# Fitting a helical minibinder to the charged, aromatic face of a YwqK-family antitoxin

## The site and the starting contacts

The target is a toxin-antitoxin system YwqK family antitoxin from Helicobacter trogontum. The site is built largely from β-strands, and its difficulty is its mixture: aromatic rings and aliphatic side chains lie among acids and arginines. A binder has to cover the greasy parts without burying a charge that lacks a partner. The structures and binding effects described here are all computed, not measured, and whether any of these designs really binds is unknown.

Target sequence: MRNLTKLICGAFILYTTSYADGLKECKGKEDKIKGCIEIRYNEEDLGEGTIVKERYEAPYKNGVKEGIERKYSGYDGGEYLSAETPYKNGKKEGIEKQYHPDESLFIESLYTNDKREGITKFYYENGNLWRELPFKDDELNGVLIEYYENENLQKETPLKNGKIEGIAKEYHKNGNLLAETLYKNNEKESIAKIYRENGSLTASITYQNDKAIEGKCSNGKALTRAHLHNIENNGGSIDEICN

Starting binder, 74 residues: MVKKLPVFEMMQIALKEFDFGDDFGGPFGKLTKEERKEYYRIAIELKELLMKGASDEELEEVVKKAEEFLKRVQ

Here is the predicted structure of the unmutated complex.
């Protein structure tokens, strides 16, 4: 009964699982019914010293993928685990994970019966959350959230049936509100308010059917059509105009 | 100039379609050797831009390449 892993519970469990690894490489259809791992290699020379190398480890049972498929991607003479995809009865089921080259998490996608469901999360290389994409039946539905690398909110976009519906909000890096914009069926409507980093109002822009029809600086100065055109299309600075 | 959906939704569709199958028999069917090279170049560019946190404008260009490629091979 003397067993090192009984004293180091996690290590014993992992080692026993590795020792009890009964899955062999697939050699034919009968193996895919009984249970096996299919290993595939892809290699492509793109020229200019760039060689793509990929290795897949796909578990099969009952003739279909069953369990976690692992993808390893290679470049610069090495490889890293780039994706883990869960399959049940030949279909994606559970959380798919994709990784940065340093093995930190890049994307988490929740699947049910081959369709994205719930929140898909993207991560910066520093491990901070970057984006949250709300899916229902493979379609964006809910509030899409974006973050700055410093973890502060950057943008909130309300989506209904794949269209922007409601108040979209943007934030400065310091966490203060930058803008509020009402959308109806993907089109900007009504008054959008734009704020400085210190929280003070800079300007208001009135929209009708996605077009800016008038605008006003907080100091009372009216925005011209040329000002509005430059703000919307050419990166014009509201601060420079409204001072 | 109005986009129906944000570029990142187009990006997600392109990433889903740019998966390497066993013999390229997934959603793309069988690719020629030149088509496989083009696929890999697009996939690498897209992944690198996503990993660097590229802007929507930067991503839109590569997503457009991906969509045009998919139309040619399907």
């Amino acid at each position: 009964m003397r067993n090192l892993t009984k004293l180091i519970c996690g290590a014993f469990i992992l080692y026993t699982t590795s020792y009890a690894d009964g899955l062999k490489e697939c050699k034919g259809k009968e193996d895919k019914i009984k249970g096996c791992i299919e290993i595939r290699y892809n290699e492509e020379d793109l020229g200019e010293g760039t060689i793509v190398k990929e290795r897949y480890e796909a578990p099969y049972k009952n003739g279909v993928k069953e369990g976690i498929e692992r993808k390893y991607s290679g470049y610069d003479g090495g490889e890293y685990l780039s994706a883990e995809t869960p399959y049940k009865n030949g279909k994606k089921e559970g959380i798919e994970k994709q990784y940065h080259p340093d093995e930190s998490l890049f994307i988490e996608s929740l699947y049910t019966n081959d369709k994205r469901e719930g929140i898909t999360k993207f991560y910066y290389e520093n491990g901070n959350l970057w984006r949250e994409l709300p899916f229902k039946d493979d379609e964006l539905n809910g509030v899409l959230i974006e973050y700055y690398e410093n973890e502060n909110l950057q943008k909130e976009t309300p989506l209904k049936n794949g269209k922007i519906e409601g108040i979209a909000k943007e934030y400065h890096k310091n966490g203060n509100l930058l803008a509020e914009t009402l959308y109806k069926n993907n089109e900007k409507e009504s008054i959008a308010k734009i704020y400085r980093e210190n929280g003070s109002l800079t300007a208001s822009i009135t929209y009708q059917n996605d077009k800016a029809i008038e605008g006003k600086c907080s100091n009372g100065k009216a925005l011209t059509r040329a000002h509005l055109h430059n703000i919307e299309n050419n990166g014009g600075s509201i601060d420079e105009i409204c001072n | 100039m109005v986009k129906k959906l944000p570029v990142f939704e187009m990006m997600q569709i392109a990433l889903k379609e740019f998966d390497f199958g066993d013999d390229f028999g997934g959603p793309f069917g069988k690719l020629t050797k030149e088509e496989r090279k083009e696929y890999y170049r697009i996939a690498i560019e897209l992944k690198e831009l996503l990993m660097k946190g590229a802007s929507d404008e930067e991503l839109e260009e590569v997503v457009k390449k991906a969509e045009e490629f998919l139309k040619r091979v399907q």

The starting binder is a small helical protein and serves as the first template, the design to which replacements are made. In its model, helix 1 places Phe8 against the target's Leu140 and Met11 against Phe122, while Asp22 forms a salt bridge with Arg40. Helix 2 brings Arg36, Lys37, Tyr40 and Arg41 to the target's Glu44, Leu46 and Val52, and its end sets Leu50 and Met51 near Phe106. In helix 3, Asp56 pairs with Arg131.

## Helix 1, the end of helix 2 and the loop beyond

The first design combines Phe8→Val, Leu50→Trp and Leu59→Ile. In the template, Phe8 covers the target's Leu140, Leu50 covers Phe106, and Leu59, in helix 3, only grazes Arg131. For this target, the combination is predicted to be unfavorable, so the template stays. The variant's bound pose is not predicted with confidence, so its new contacts are unknown. Val8 offers less surface to Leu140, which may contribute, but the three effects cannot be separated.

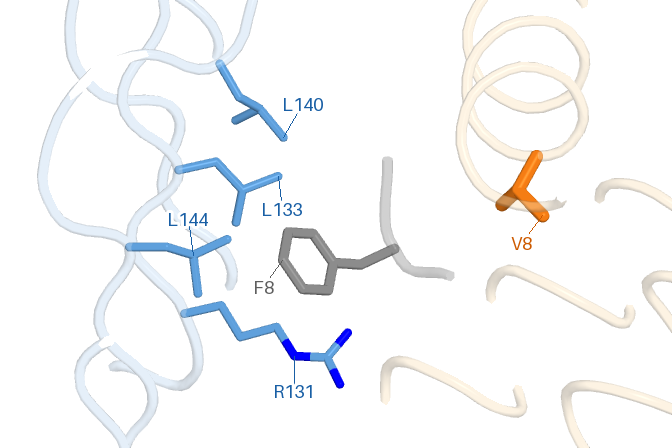
Phe8→Val laid onto the earlier pose near target residues Arg131, Leu133, Leu140 and Leu144, with the old side chain gray, the new one orange and the target's residues blue. Dashes in these pictures mark polar contacts in a single prediction; the text goes by what most predictions agree on, which may be fewer bonds.

The next design carries one replacement, Gly53→Glu, in the loop between helices 2 and 3, where the glycine lies lightly against the target's Trp130. When Gly53→Glu is modeled, the complex with the target is predicted to be destabilized, and the template is kept. No reliable pose shows where Glu53 goes. A long, charged side chain is probably a poor match for an aromatic neighbor.

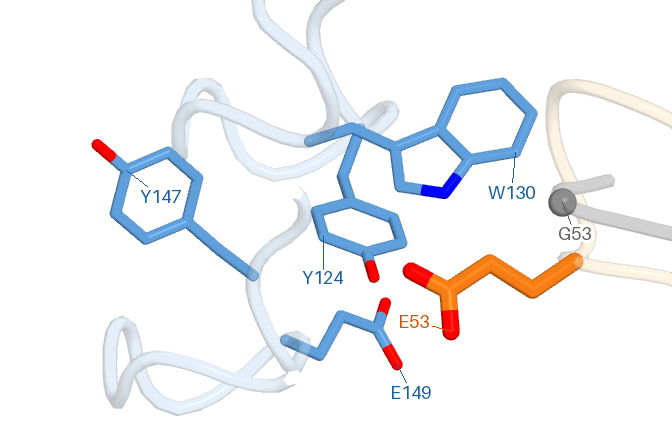
Gly53→Glu laid onto the earlier pose, with target residues Tyr124, Trp130, Tyr147 and Glu149.

Another design joins Leu5→Phe, Phe8→Trp and Leu50→Phe. Leu5, in the loop before helix 1, has no lasting contact with the target; Phe8 and Leu50 rest on Leu140 and Phe106 as before. Against the target, this variant is predicted to perform worse than the template, which remains in place. Its pose is uncertain too. The larger ring at position 8 may be too bulky for the space by Leu140, though any of the three replacements could be responsible.

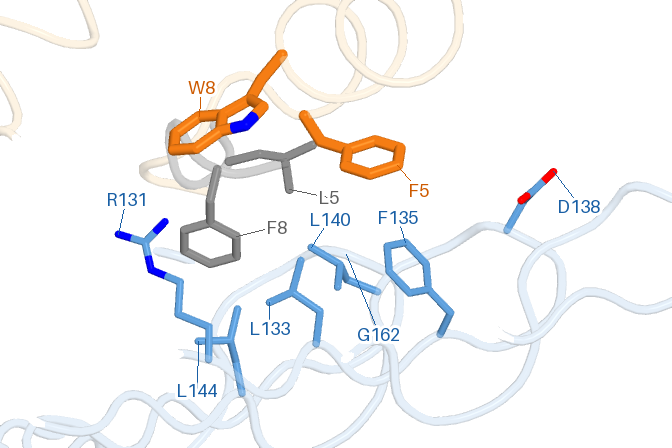
Leu5→Phe and Phe8→Trp laid onto the earlier pose, with target residues including Leu133, Phe135, Leu140 and Gly162.

Asp22→Tyr and Gly53→Phe come together in the following design. Asp22, near the end of helix 1, forms the salt bridge with the target's Arg40, and Gly53 sits beside Trp130. It is binding to the target that is assessed, and the variant is predicted to bind less strongly than the template, so nothing is carried forward. Where the new side chains settle is unclear. Tyrosine cannot replace the negative charge facing Arg40, a plausible cost, but Phe53 may share the blame.

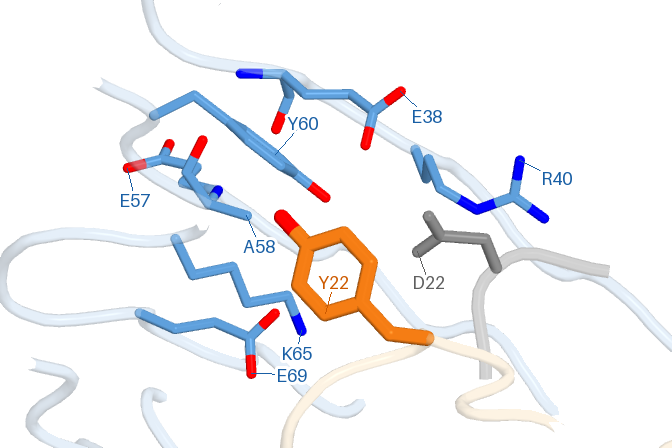
Asp22→Tyr laid onto the earlier pose, with target residues including Arg40, Tyr60, Lys65 and Glu69.

## The His100–Phe106 patch and the middle of helix 1

Here the replacements are Gln12→Tyr and Met51→Tyr. Gln12, in helix 1, makes slight contact with the target's Arg116 and Phe135; Met51, at the end of helix 2, lies against His100, Pro101 and Phe106. If both are applied to the binder, binding is expected to go down, and the template is unchanged. The model gives no dependable new contacts. Tyrosine is a reasonable partner for the aromatic patch at position 51, so the contacts do not say which replacement does the harm.

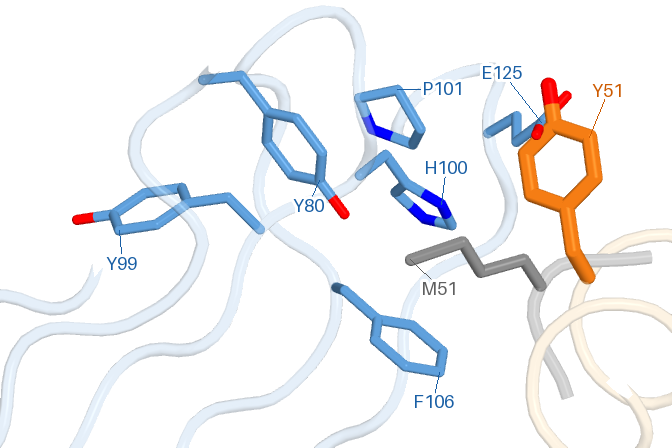
Met51→Tyr laid onto the earlier pose, with target residues Tyr80, Tyr99, His100, Pro101, Phe106 and Glu125.

A further design has Phe8→Leu, Asp22→Leu and Leu50→Ile. These positions meet the target's Leu140, Arg40 and Phe106 respectively, the middle one through a salt bridge. For the target, the set is predicted to be unfavorable, and the template stands. The new pose is again unreliable. Leu22 has no charge to offer Arg40, which probably matters, although the two hydrophobic replacements are not cleared.

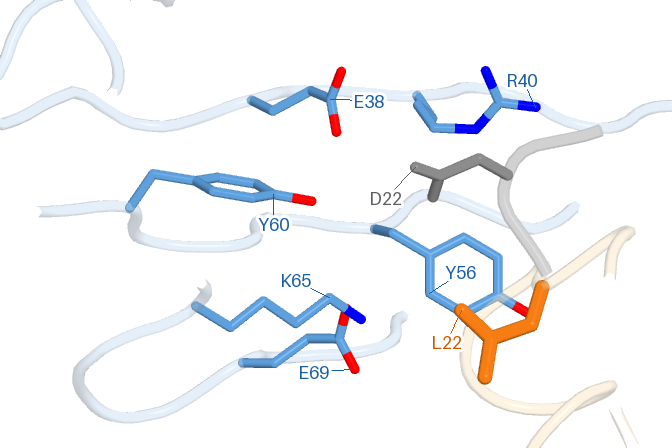
Asp22→Leu laid onto the earlier pose, with target residues including Arg40, Tyr56, Lys65 and Glu69.

Ala54→Gln is tested alone. Ala54 follows Gly53 in the loop and has only marginal contact with the target's Trp130. When Ala54→Gln is modeled, the complex with the target is predicted to be essentially unaffected, and the template is retained. Gln54 makes no lasting contact. A polar side chain that can stay in solvent probably gains and loses little.

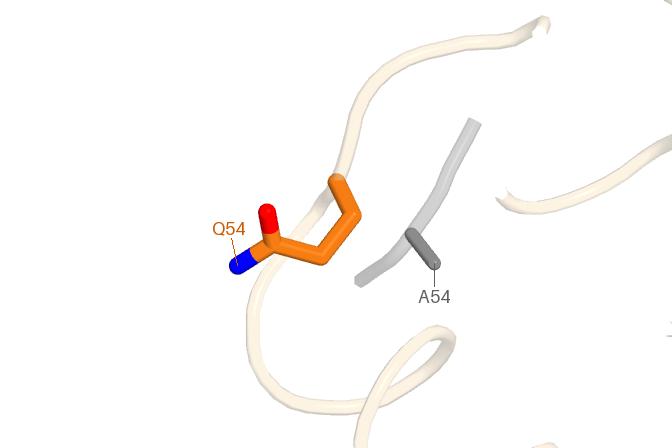
Ala54→Gln in the loop after helix 2, with no target residue close enough to be drawn.

Next come Gln12→Arg, Lys16→Met and Met51→Ser. Gln12 lightly meets the target's Arg116 and Phe135, Lys16 comes near Arg116 and Asp138 from the same helix, and Met51 covers His100, Pro101 and Phe106. Against the target, the variant is predicted to perform worse than the template, which is kept. Its contacts cannot be read with confidence. Arg12 would add positive charge near Arg116, and Ser51 would cover less of the aromatic patch; either could contribute.

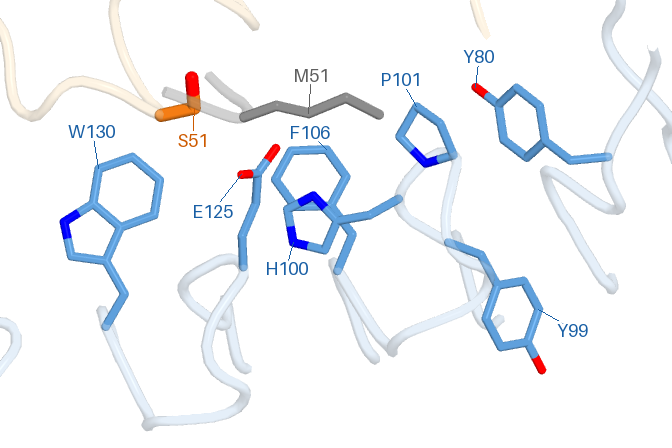
Met51→Ser laid onto the earlier pose, with target residues including Tyr80, His100, Pro101, Phe106 and Trp130.

## The outer face of helix 1 and the loop it leads into

Glu9→Ser, Phe20→Trp and Met51→Tyr form the next combination. Glu9 has no settled partner on the target, Phe20 brushes Lys71 from the far end of helix 1, and Met51 holds its place at His100, Pro101 and Phe106. It is binding to the target that is assessed, and this variant is predicted to bind less strongly than the template, which continues. With no trustworthy pose, the cause stays open; the bulkier ring at position 20 is one candidate.

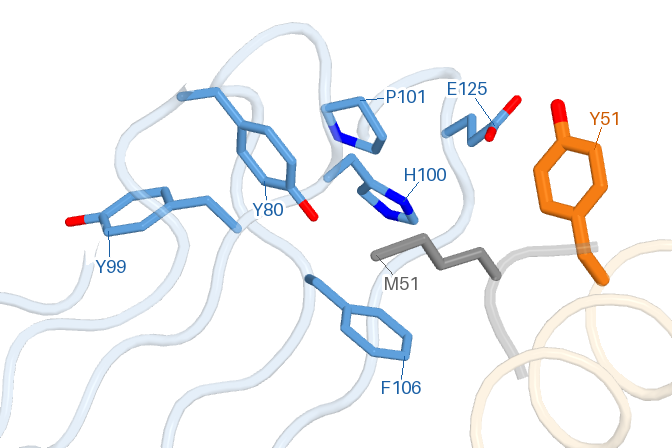
Met51→Tyr laid onto the earlier pose, with target residues including Tyr80, His100, Phe106 and Glu125.

Phe20→Tyr is then examined by itself, at the position that only brushes the target's Lys71. If it is applied to the binder, binding is expected to go down, and the template does not change. Tyr20 has no confidently placed contacts. The replacement adds just a hydroxyl group, so its polarity may be unwelcome here, but so slight a contact does not explain the result.

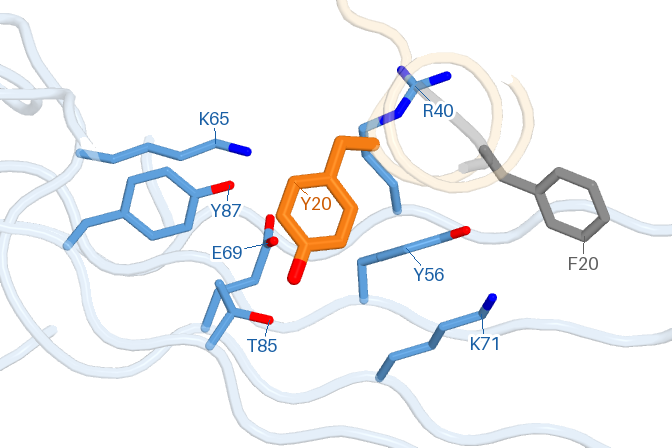
Phe20→Tyr laid onto the earlier pose, with target residues including Arg40, Tyr56, Lys71 and Tyr87.

The design that follows contains Leu5→Arg, Glu9→Asn and Gln12→Leu. Leu5 and Glu9 lack steady contacts with the target, while Gln12 lies loosely near Arg116 and Phe135. For this target, the trio is predicted to be unfavorable, leaving the template as it was. The pose is not dependable. Leu12 gives up a polar group beside Arg116, a possible cost, but the contacts do not settle the matter.

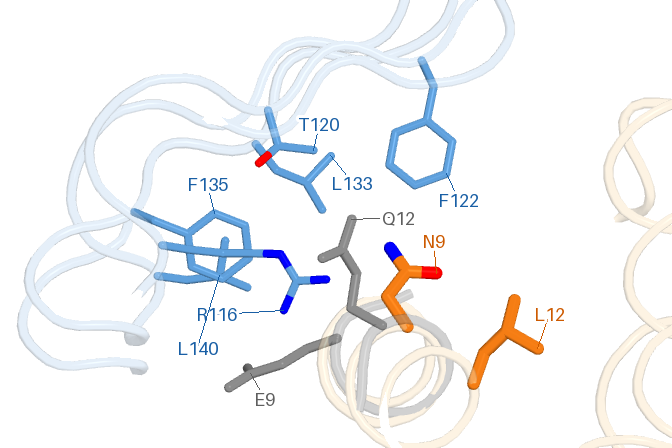
Glu9→Asn and Gln12→Leu laid onto the earlier pose, with target residues including Arg116, Phe122, Phe135 and Leu140.

Phe24→Leu, Gly25→Asp and Met51→Tyr make up another design. Phe24 and Gly25, in the loop after helix 1, have no stable contact with the target; Met51 covers His100, Pro101 and Phe106. When the three are modeled together, the complex with the target is predicted to be stabilized, and this variant becomes the template. Tyr51 now lies against His100, Pro101 and Glu125 and hydrogen-bonds to Glu125. Leu24 just reaches Asn42, and Asp25 remains without a partner. Elsewhere, the backbone of Gly21 hydrogen-bonds to Tyr56, and Asp22 pairs with Lys65 while lying uncomfortably near Glu69. Tyrosine's mix of ring and hydroxyl suits this patch, but Met51→Tyr also appears in two weaker combinations, so it cannot take the credit alone.

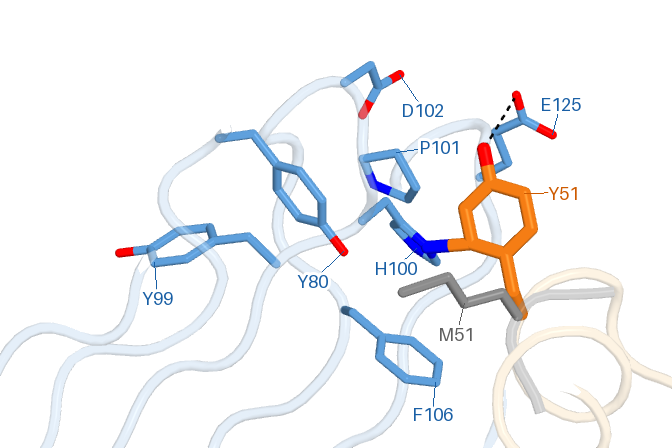
Met51→Tyr with target residues including Tyr80, His100, Pro101, Phe106 and Glu125.

## The loop between helices 2 and 3

Gly53→Ala is a single replacement in the new template, at the loop position that lightly meets the target's Trp130. Against the target, the variant is predicted to perform far better than the template, and it takes over that role. Ala53 sits snugly against Tyr124 and Trp130. In helix 1, Leu15 gains contact with Arg116, and Asp19 forms a salt bridge with it; Asp22 loses Lys65 and comes close to Glu96. A small nonpolar methyl group probably suits the aromatic pair, where the larger Glu53 and Phe53 occur in weaker designs.

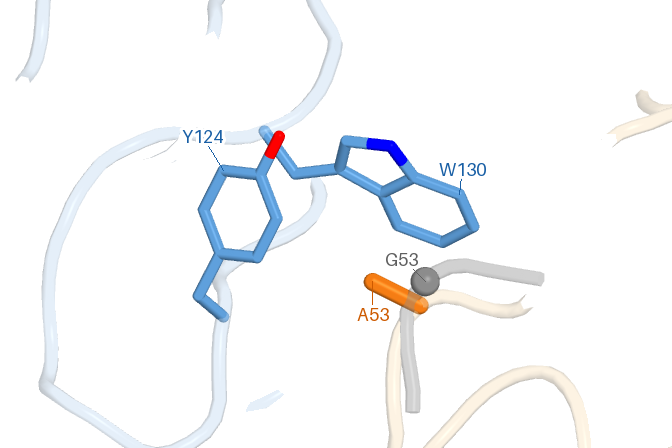
Gly53→Ala with target residues Tyr124 and Trp130.

## Helix 1 across the sheet

Glu9→Tyr, Leu15→Ile and Leu24→Met are combined next. In the current template, Glu9 skims the target's Asn186, Leu15 nestles among Arg116, Phe122 and Phe135, and Leu24 grazes Asn42. It is binding to the target that is assessed, and the variant is predicted to bind far less strongly than the template, which is retained. Ile15 keeps only Phe122, Tyr9 and Met24 have no lasting contacts, and the binder's Met1 loses Asn233. The reduced hydrophobic contact at position 15 is a likely contributor, not an isolated cause.

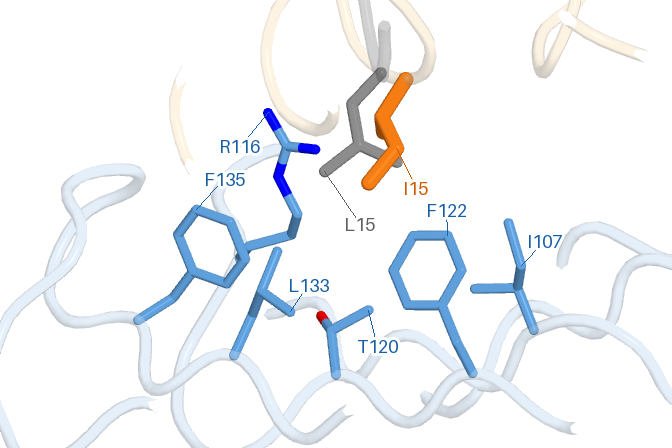
Leu15→Ile with target residues including Ile107, Arg116, Phe122 and Phe135.

The next set is Glu9→Leu, Gln12→Leu and Arg41→Asn. Glu9 skims Asn186, Gln12 now rests on Leu140, and Arg41, in helix 2, covers the target's Leu46 and hydrogen-bonds to its backbone. If all three are applied to the binder, binding is expected to go down sharply, and the template holds. No reliable pose is available. Asn41 is shorter than arginine and may lose its grip on Leu46, but the two leucines may also weigh in.

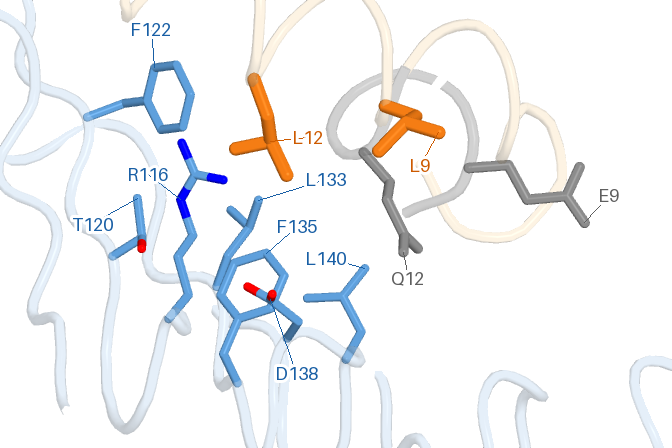
Glu9→Leu and Gln12→Leu laid onto the earlier pose, with target residues including Arg116, Phe122, Phe135 and Leu140.

## The acidic edge and the Leu140 pocket

Gly29→Ala, Lys33→Glu and Lys52→Arg are made together. Gly29, in the loop before helix 2, has no settled contact; Lys33 forms a salt bridge with the target's Glu44; Lys52, at the far end of helix 2, has no steady partner. For the target, the combination is predicted to be favorable, and it becomes the template. Glu33 now sits near Glu44 with the same charge, Arg52 just reaches Glu125, and Val7 gains contact with Glu146. The lost salt bridge argues against the result, so the contacts do not explain the gain.

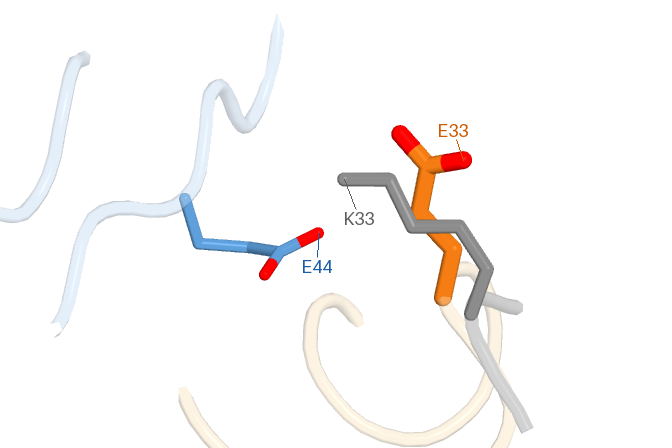
Lys33→Glu beside the target's Glu44.

Phe8→His and Leu59→Ile are paired in the following design. Phe8 now lies among the target's Leu140, Leu159, Gly162 and Ile164, and Leu59 lightly meets Trp130 and Arg131. When both are modeled, the complex with the target is predicted to be stabilized, and the variant becomes the template. His8 stays against Leu140, Leu159 and Ile164, and its side chain hydrogen-bonds to the backbone of Gly162. Ile59 settles against Trp130, as does Met11, while Phe18 loses Phe106. An aromatic ring that also satisfies a polar group is a plausible advantage, though Ile59 may contribute.

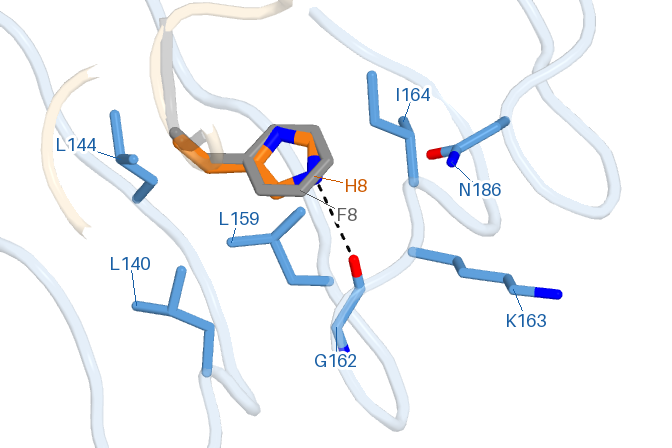
Phe8→His with target residues including Leu140, Leu159, Gly162 and Ile164.

This variant is the best of the run, and its binding is predicted to be far better than that of the starting design.

Best design: MVKKLPVHEMMQIALKEFDFGDDLDGPFAKLTEEERKEYYRIAIELKELLYRAASDEEIEEVVKKAEEFLKRVQ

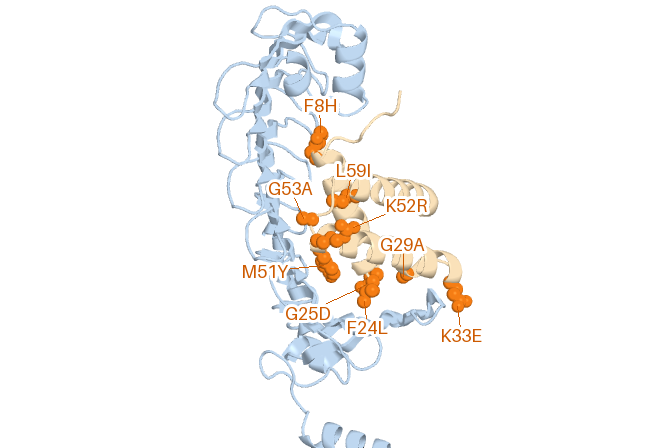
The whole complex, with the target pale blue, the binder pale orange and the side chains that differ from the start shown as orange spheres.

## What this target wants from a binder

The predictions favor a small side chain at position 53. Alanine fits Tyr124 and Trp130 and, tested alone, brings a large gain; glutamate, also alone, is unfavorable. Phenylalanine at position 20 is preferred to tyrosine, while position 54 tolerates glutamine.

Helix 1 needs a hydrophobic face with selected polar contacts. Histidine at position 8 combines packing in the Leu140 pocket with a hydrogen bond, whereas valine, leucine and tryptophan appear there only in weaker combinations. Leu15, beside Arg116, Phe122 and Phe135, and Gln12, against Leu140, are best kept, although their replacements were never isolated. At the end of helix 2, Leu50 covers Phe106 and Trp130, and Tyr51 suits the neighboring aromatic patch, with its benefit dependent on context or still unproven.

Charge should be matched locally. Acids at positions 19, 25 and 56 face Arg116, Arg40 and Arg131, and Asp22 pairs with Lys71 and hydrogen-bonds to Tyr56. On helix 2, Arg36 and Lys37 answer Glu44, Tyr40 spans Leu46, Val52 and Glu54, and Arg41 holds the backbone of Leu46. Lys33 seems dispensable in the combination tested. What the predictions advise against is a long or charged side chain at position 53, and they give reason for caution about removing the acid at position 22 or trimming the hydrophobic contacts of helix 1.